The binder covers a mostly helical surface on a DUF86 domain-containing protein from Cellulomonas. Aromatic and aliphatic side chains lie there among acidic and basic ones, and the site extends onto two loops. The binder is an antibody Fv. All structures and binding effects described here are computed, not measured.

Target: MSTPAERATRALADVARLLDVADRIVARGYDEFVGDDEIAYLATKALLIDLQTACGAFDEEFRAARPRVPWRELKRIRDRLAHHDVSIDKDLLWNVLVRELPVLRADLLAPDR

Starting design: VH: QVQLVQSGAEVKKPGSSVKVSCKASGYTDEYAFFSWVRQAPGQGLEWMGRINLVYGSTNYAQKFQGRVTITADKSTSTAYMELSSLRSEDTAVYYCARSEYDFRDLSLTEYWGQGTTVTVSS VL: QSVLTQPPSASGTPGQRVTISCSGSSSDLGGYLINWYQQLPGTAPKLLIYDNELRPRGVPDRFSGSKSGTSASLAISGLQSEDEADYYCAAKDNRNSRWVFGGGIKLTVL

Backbone model:
């Protein structure tokens, strides 16, 4: 039976792994992301769902200690991605990758927090 | 808050080109797009294309591919649409729109210019 | 090929709910993002609904959007005389980042 601290440690490792995948997607460039090949687009959708799932392991005390983490924004995007017939705009997802996920890495994974 | 002001009305001859400008007041280097939409007299809206201001990437409607060029000048906060090989059917009001997406509340804000009338006649 | 078809007109009475439809020429709009625009006479279009169902700041919640299967809808509740306008749906194809407008529908408030 895992403790809250053990679950949080595992979740932080999952977040770090997923953010590394996001960095590889960004490194391929905007034009490839919005182009005809859907691999990066679909991977980003799955990545954002998995990020929110990993964040589910954090309790209210952990989240309250990290108010700069975009907890609500991540949940809103995940909730939109859960709808079967909803397509998310590629430019929205690219904005998340390049502007929001670096903030998440800094505010969630940085040791001085 | 952003306001878009477009260049003035133009009268053009068939076969020439027109370049319409769209200046954003308060322009920043934020993640945004400029789109161009036209409306012929008594008709509906017609999407022409857009430009991503961060990367300069463009997408054009198939109908206008090869005749339309959309550009932006960050130093003047101005987007441009140039339509070549003009015909009488190109007589329309040409609108620019600027779209900004805010991840924090998942909101889209979209600003529209006042429109530029282009008349193509001999 | 045109993705979107709108009937040319619709009408409603003040205080009622009206639904304006936008139909795909194919059976599936699942890969498309639908926007709705209002255009008052002599003015630029105004975005009412984006990404199927989301409202920009400042758009009253009596405007709502939905998409299912082969169609998209804009619902206007509490219809007001100032809602008399042309309404356009627009679809973004995420595969090629191109948009197309429907033909527009003139809403009359009687």
């Amino acid at each position: 039976m895992s403790t809250p601290a053990e679950r949080a440690t595992r979740a932080l490792a999952d977040v770090a792994r997923l953010l590394d995948v996001a960095d590889r997607i960004v490194a391929r460039g905007y034009d490839e992301f919005v182009g005809d090949d859907e691999i990066a687009y679909l991977a980003t959708k799955a990545l954002l769902i998995d990020l929110q799932t990993a964040c589910g392991a954090f309790d209210e005390e952990f989240r309250a200690a990290r108010p700069r983490v975009p907890w609500r924004e991540l949940k809103r995007i995940r909730d939109r991605l859960a709808h079967h017939d909803v397509s998310i705009d590629k430019d929205l997802l690219w904005n998340v990758l390049v502007r929001e996920l670096p903030v998440l890495r800094a505010d969630l994974l940085a040791p001085d927090r | 808050q952003v306001q878009l002001v477009q260049s003035g009305a133009e009268v053009k001859k068939p076969g020439s080109s027109v370049k319409v400008s769209c200046k954003a007041s308060g322009y920043t280097d934020e993640y945004a797009f400029f789109s161009w939409v036209r409306q012929a007299p008594g008709q509906g809206l017609e999407w022409m294309g857009r430009i991503n201001l961060v990367y300069g990437s463009t997408n054009y409607a198939q109908k206008f591919q090869g005749r339309v060029t959309i550009t932006a000048d960050k130093s003047t906060s101005t987007a441009y649409m140039e339509l070549s090989s003009l015909r009488s059917e190109d007589t329309a009001v040409y609108y620019c729109a600027r779209s900004e997406y805010d991840f924090r509340d998942l909101s889209l804000t979209e600003y529209w210019g006042q429109g530029t009338t282009v008349t193509v006649s001999s | 090929q045109s993705v979107l078809t709108q009937p040319p007109s619709a009408s409603g009475t003040p205080g009622q709910r009206v639904t304006i439809s936008c139909s795909g020429s194919s059976s599936d709009l699942g890969g498309y993002l639908i926007n709705w625009y209002q255009q008052l006479p002599g003015t630029a279009p105004k975005l009412l609904i984006y990404d199927n169902e989301l409202r920009p700041r400042g758009v009253p919640d009596r405007f709502s959007g939905s998409k299912s299967g082969t169609s998209a809808s804009l619902a206007i509740s509490g219809l007001q005389s100032e809602d008399e306008a042309d309404y356009y749906c627009a679809a973004k194809d995420n595969r090629n980042s191109r948009w197309v407008f429907g033909g527009g529908i003139k809403l009359t408030v009687l």

Numbering is sequential along each chain and follows no antibody scheme. Binder residues carry VH or VL, and residues without a chain label belong to the target. At the start, VH faces Tyr30, the helix running from Asp91 to Glu100 and the helix around Arg76, while VL covers Ser87 through Asp91. Each step modifies the working design, the best variant so far, which is initially the starting design.

Binding with VH Y55L/VL K92H is predicted to worsen sharply. Before the swaps, VH Tyr55 in CDR-H2 lies against Tyr30 and Trp94 and hydrogen-bonds to the latter, while VL Lys92 in CDR-L3 forms salt bridges with Asp89 and Asp91. The variant cannot be placed reliably on the target, so its contacts are unknown. Losing an aromatic ring and most of a positive charge could both matter, but this step cannot separate them. Neither swap is kept.

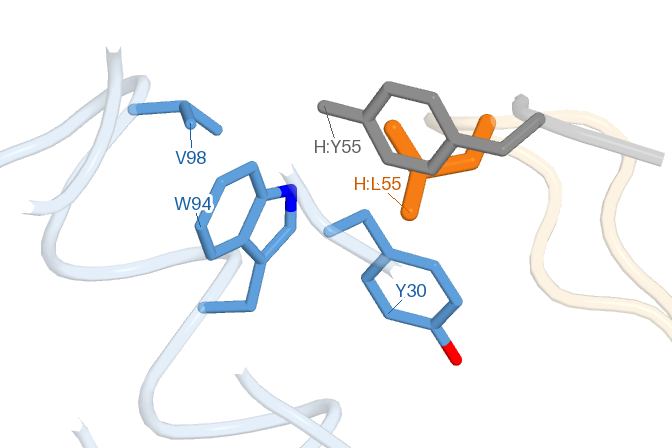
VH Y55L near target Tyr30, Trp94 and Val98, with the old side chain in gray, the new one in orange and target residues in blue. Here and below, any dashes link polar atoms that lie close in one sampled model; the text goes by what most predictions agree on, which may be fewer bonds.

With VH Y55I, the binder is expected to bind less tightly. Isoleucine still touches Tyr30 and Trp94, but the hydrogen bond to Trp94 is gone. Elsewhere, VL Glu53 gains a hydrogen bond to His84, and the backbone of VL Asn94 loses one to Lys90. Hydrophobic contact alone seems a poor substitute for tyrosine's flat ring and hydroxyl, and the tyrosine stays.

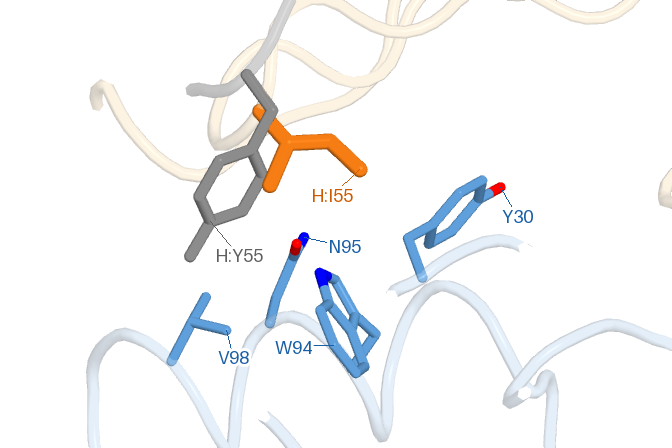
VH Y55I beside target Tyr30, Trp94, Asn95 and Val98, with the old binder laid onto the new pose.

The binder is modified through VH R50L, and its predicted affinity falls. VH Arg50 in CDR-H2 forms a salt bridge with Asp91, whereas the shorter, uncharged leucine makes no lasting contact with the target. The likely cost is leaving a carboxylate in the interface without one of its positive partners. The swap is dropped.

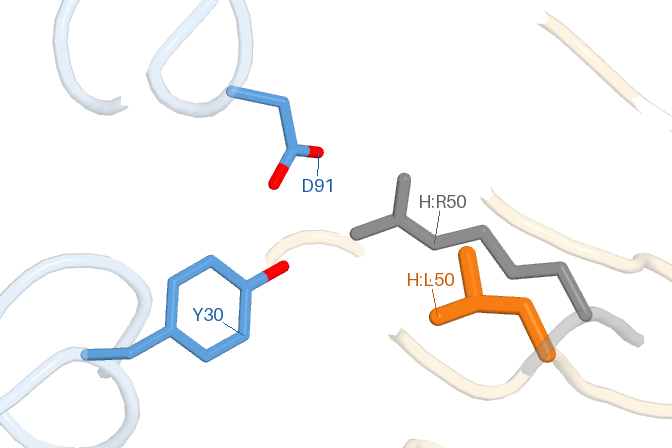
VH R50L with target Tyr30 and Asp91.

Variant VH F33I is predicted to be affinity-enhancing. In this CDR-H1 position, isoleucine rests against Asp91 as phenylalanine does, so the differences lie elsewhere. VH Arg50 gains a hydrogen bond to Tyr30, VH Tyr101 meets Asp89, and the backbone of VH Leu106 bonds to Arg80, while VH Arg104 leaves Glu73. The smaller side chain may let neighboring loops settle closer to the target. This variant becomes the working design.

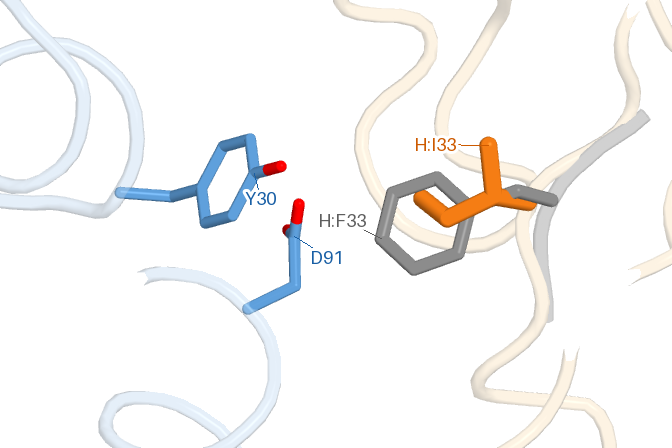
VH F33I with target Tyr30 and Asp91.

Binding with VL E53N/N94L is predicted to hold. VL Glu53 in CDR-L2 only grazes His84, and asparagine there finds no regular partner. In CDR-L3, VL Asn94 hydrogen-bonds to the backbone of Ile88 and Lys90. A leucine side chain cannot do that, but the residue stays against Ser87 and bonds to Lys90 through its own backbone, which may compensate. Neither swap is carried forward.

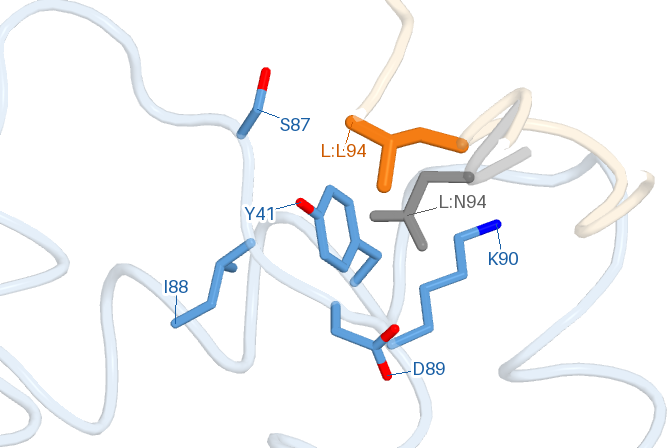
VL N94L with target Tyr41 and Ser87 through Lys90.

With VH N52S/T109N, the binder is expected to bind more tightly. In CDR-H2, VH Ser52 stays against Tyr30 but lacks the asparagine's hydrogen bond to it. VH position 109 in CDR-H3 has no stable target contact with either side chain. Farther off, VH Tyr101 gains a hydrogen bond to Asp89, VH Phe103 trades Glu73 for Asn95, and a salt bridge forms between VL Lys67 and Asp85 as another breaks between VL Arg95 and Glu38. The benefit may be indirect and cannot be assigned to either swap alone. Both join VH F33I in the working design.

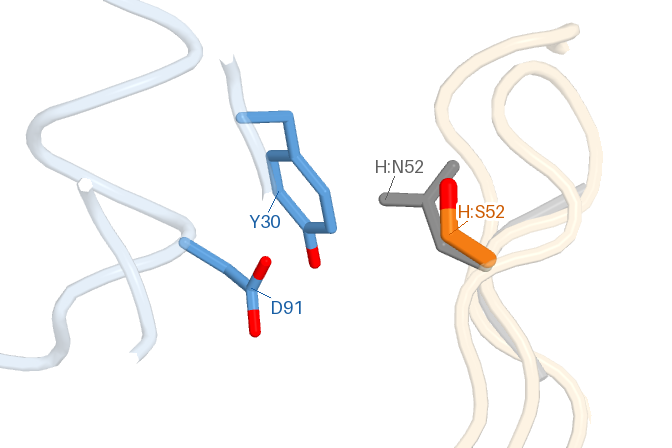
VH N52S with target Tyr30 and Asp91.

When the binder is modified through VH Y55L/VL N52S, its computed affinity falls. VH Leu55 keeps contact with Tyr30 but loses both the packing and the hydrogen bond with Trp94. VL position 52 in CDR-L2 has no persistent target contact before or after, and the salt bridge from VL Lys67 to Asp85 disappears. Losing Trp94 is the most direct explanation, though the paired swaps leave it unproven. The working design is unchanged.

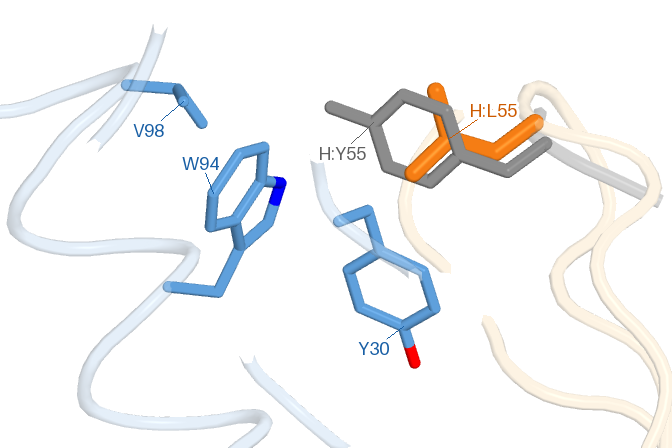
VH Y55L with target Tyr30, Trp94 and Val98.

Variant VH Y55L, on its own, is modelled as affinity-lowering. Leucine again touches Tyr30 without engaging Trp94, and VL Lys67 again parts from Asp85. The VH swap is therefore enough to cause a loss without VL N52S. Together with the isoleucine result, this suggests that the target's aromatic pair prefers a ring that can also hydrogen-bond. VH Tyr55 is retained.

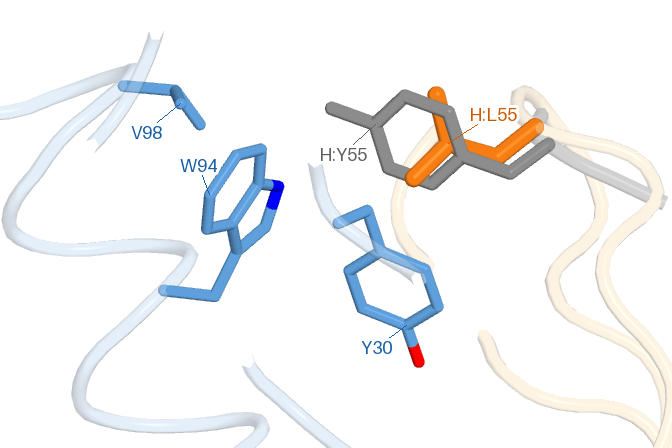
VH Y55L beside target Tyr30, Trp94 and Val98.

Binding with VL N96Q is computed to stay about level. This CDR-L3 residue only brushes Asp36, whether it is asparagine or glutamine. The extra methylene lengthens the side chain but preserves its amide, and apparently matters little at the rim of the site. The swap is not kept.

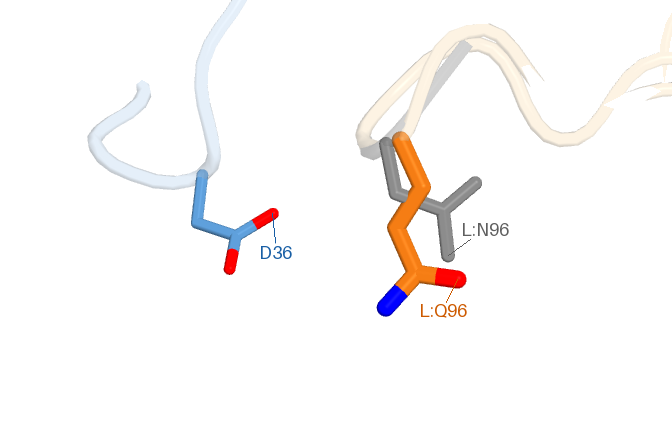
VL N96Q with target Asp36.

With VL R95F/N96Y, the binder is expected to bind less tightly. VL Arg95 makes glancing contact with Val34, Gly35, Asp36, Glu38 and Lys90. Its replacement, phenylalanine, settles against Glu38, and VL Tyr96 presses on Asp36 more closely than the asparagine does. VH Tyr31 gains contact with Asn95, and VL Lys67 loses its salt bridge. Removing a positive charge and setting two rings beside carboxylates plausibly costs more in electrostatics and hydration than the packing returns, though each swap's share is unknown. Both are dropped.

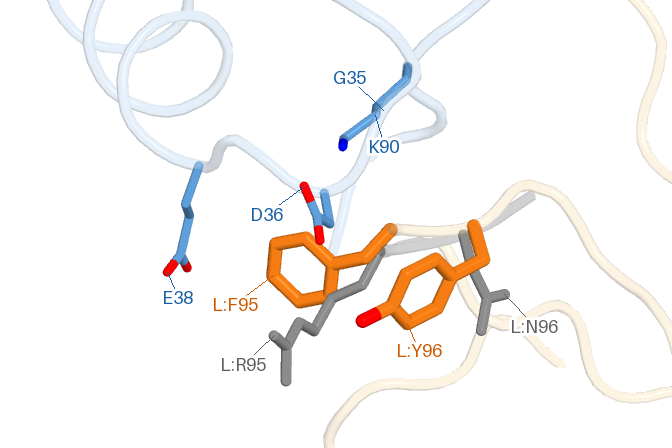
VL R95F/N96Y with target Gly35, Asp36, Glu38 and Lys90.

The binder is modified through VH Y27V, and its predicted affinity holds steady. VH Tyr27 in CDR-H1 only just reaches Arg99, and valine has no consistent target contact. Unlike VH Tyr55, this tyrosine seems too peripheral for its ring to contribute much. The working design stays as it is.

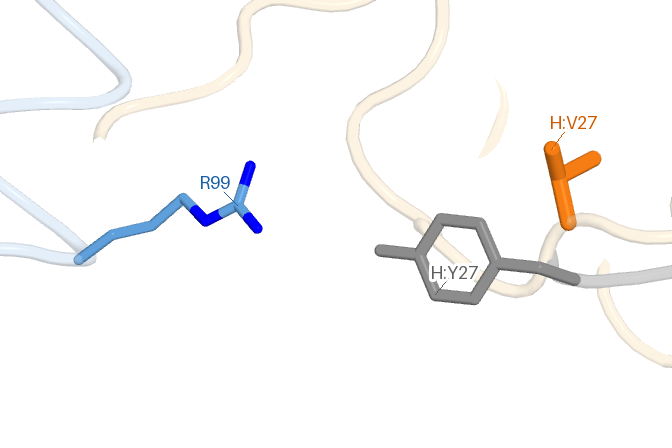
VH Y27V with target Arg99.

Variant VL N94M is predicted to be affinity-preserving. Methionine gives up the asparagine's side-chain hydrogen bonds to the backbone of Ile88 and Lys90, keeps its own backbone bond to Lys90, and reaches Tyr41. VL Ser97 gains a hydrogen bond to the backbone of Val34, while VL Lys67 loses Asp85. New packing may offset the lost polar contacts, and as with leucine here, the backbone bond needs no amide side chain. The swap is not carried forward.

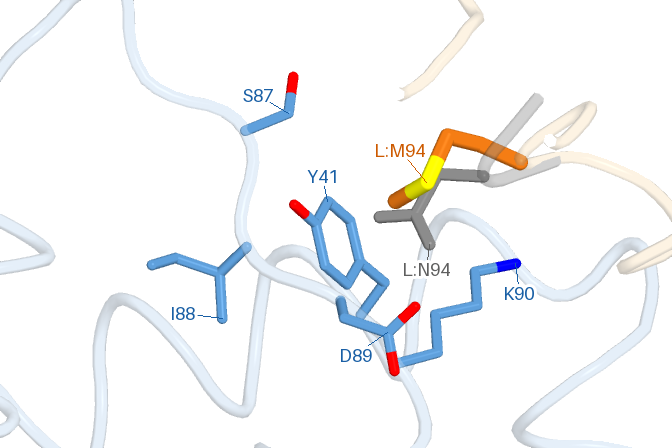
VL N94M with target Tyr41 and Ser87 through Lys90.

Binding with VH Y101V is predicted to worsen. VH Tyr101 in CDR-H3 lies against Asp89 and Leu92 and hydrogen-bonds to Asp89. Valine touches Leu92 and Asn95 but offers the carboxylate nothing. Nearby, VH Leu106 picks up Leu92 and VH Phe103 loses Val96. Tyrosine probably suits this mixed patch because one side chain serves both a hydrophobic and an acidic neighbor. It stays in the working design.

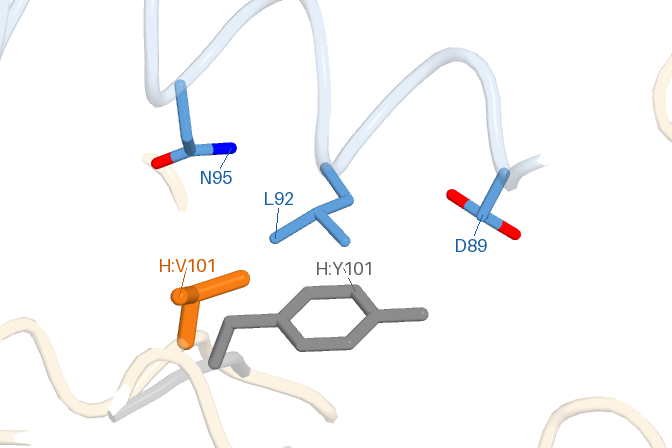
VH Y101V with target Asp89, Leu92 and Asn95.

With VL Y50F/S97V, the binder is expected to bind about as tightly. Framework residue VL Tyr50 skims Arg80, a contact that fades without the hydroxyl, and VL position 97 in CDR-L3 remains at the fringe of Val34. Elsewhere, VH Phe103 leaves Asn95 for Pro70, Glu73 and Leu74, VH Leu106 loses its backbone bond to Arg80, and VL Lys92 loses its salt bridge to Asp91. These changes may cancel, but the contacts give no clear account. Neither swap is kept.

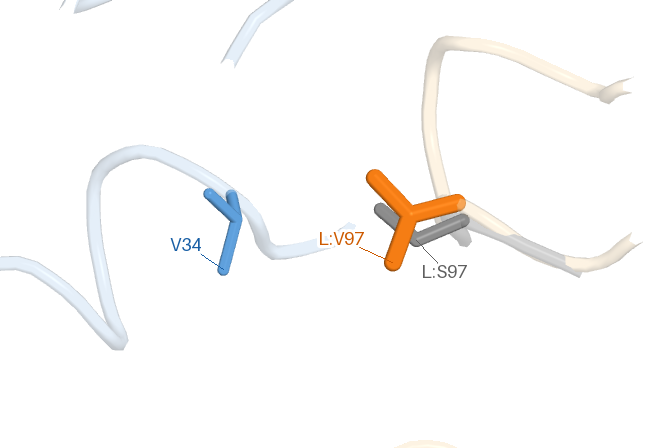
VL S97V with target Val34.

When the binder is modified through VL K92E, its computed affinity falls steeply. Lysine pairs with both Asp89 and Asp91, while glutamate forms neither salt bridge and puts a negative charge next to Asp89. VH Tyr101 also loses its hydrogen bond to Asp89, and VL Lys67 its link to Asp85. A new salt bridge from VL Asp51 to Arg80 and contact between VL Asn94 and Ser87 do not make up the difference. Lost attraction and added repulsion are the likely cause, and the lysine stays.

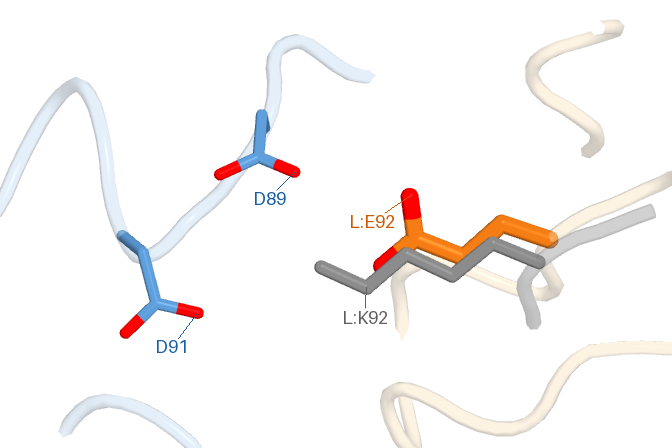
VL K92E with target Asp89 and Asp91.

Variant VH F103L is modelled as affinity-enhancing. In CDR-H3, phenylalanine lies on Leu92, Asn95, Val96 and Glu100. Leucine gives up Leu92, keeps the others and adds Arg99. VH Tyr101 gains contact with Asp91 and a backbone hydrogen bond to Arg99, suggesting that the smaller side chain lets the loop fit the helix more closely. The salt bridge from VL Lys67 to Asp85 is lost here too, so it looks dispensable. The swap enters the working design.

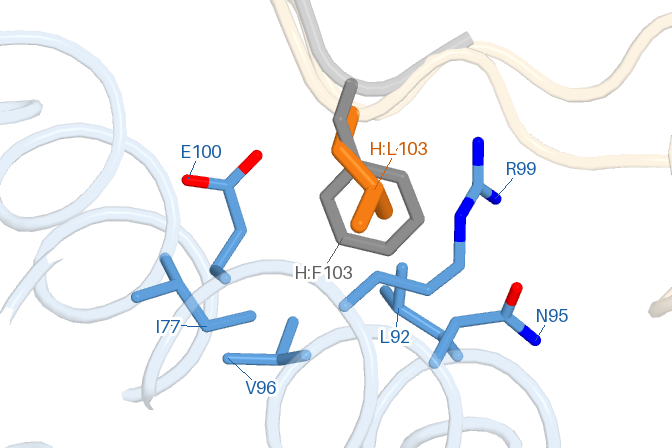
VH F103L with target Ile77, Leu92, Asn95, Val96, Arg99 and Glu100.

The best design of the series is VH F33I/N52S/F103L/T109N with VL unchanged. It is predicted to bind far better than the starting design, and its interface is modelled with confidence.

Final design: VH: QVQLVQSGAEVKKPGSSVKVSCKASGYTDEYAIFSWVRQAPGQGLEWMGRISLVYGSTNYAQKFQGRVTITADKSTSTAYMELSSLRSEDTAVYYCARSEYDLRDLSLNEYWGQGTTVTVSS VL: QSVLTQPPSASGTPGQRVTISCSGSSSDLGGYLINWYQQLPGTAPKLLIYDNELRPRGVPDRFSGSKSGTSASLAISGLQSEDEADYYCAAKDNRNSRWVFGGGIKLTVL

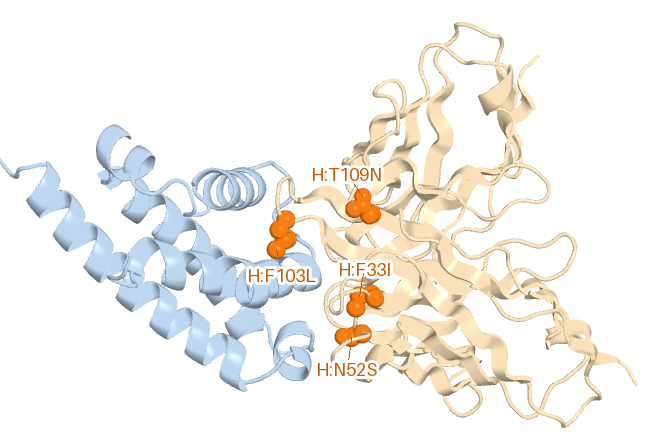
The whole final complex, with the target in pale blue, the binder in pale orange and side chains that differ from the start as orange spheres.

Against this target, the predictions favor positive charge facing Asp89 and Asp91, supplied by VL Lys92 and VH Arg50. They also favor tyrosine where both ring and hydroxyl find partners, at VH 55 against Tyr30 and Trp94 and at VH 101 against Asp89 and Leu92. At VH 33 and VH 103, isoleucine and leucine respectively are preferred to the bulkier phenylalanine, while VH Ser52 and VH Asn109 are supported only as a pair. VH Leu106 against Arg76, Ile77 and Arg80 and a salt bridge from VH Asp29 to Arg99 also feature in the final model, though no swap tests them.

The substitutions tried at VH 27 and VL 50, 53, 94 and 97, and glutamine at VL 96, leave predicted binding about the same. The predictions weigh most strongly against an acid at VL 92. They also disfavor replacing VH Arg50, VH Tyr55 or VH Tyr101 with an aliphatic residue, and placing aromatic rings together at VL 95 and 96 beside the target's acidic Asp36 and Glu38.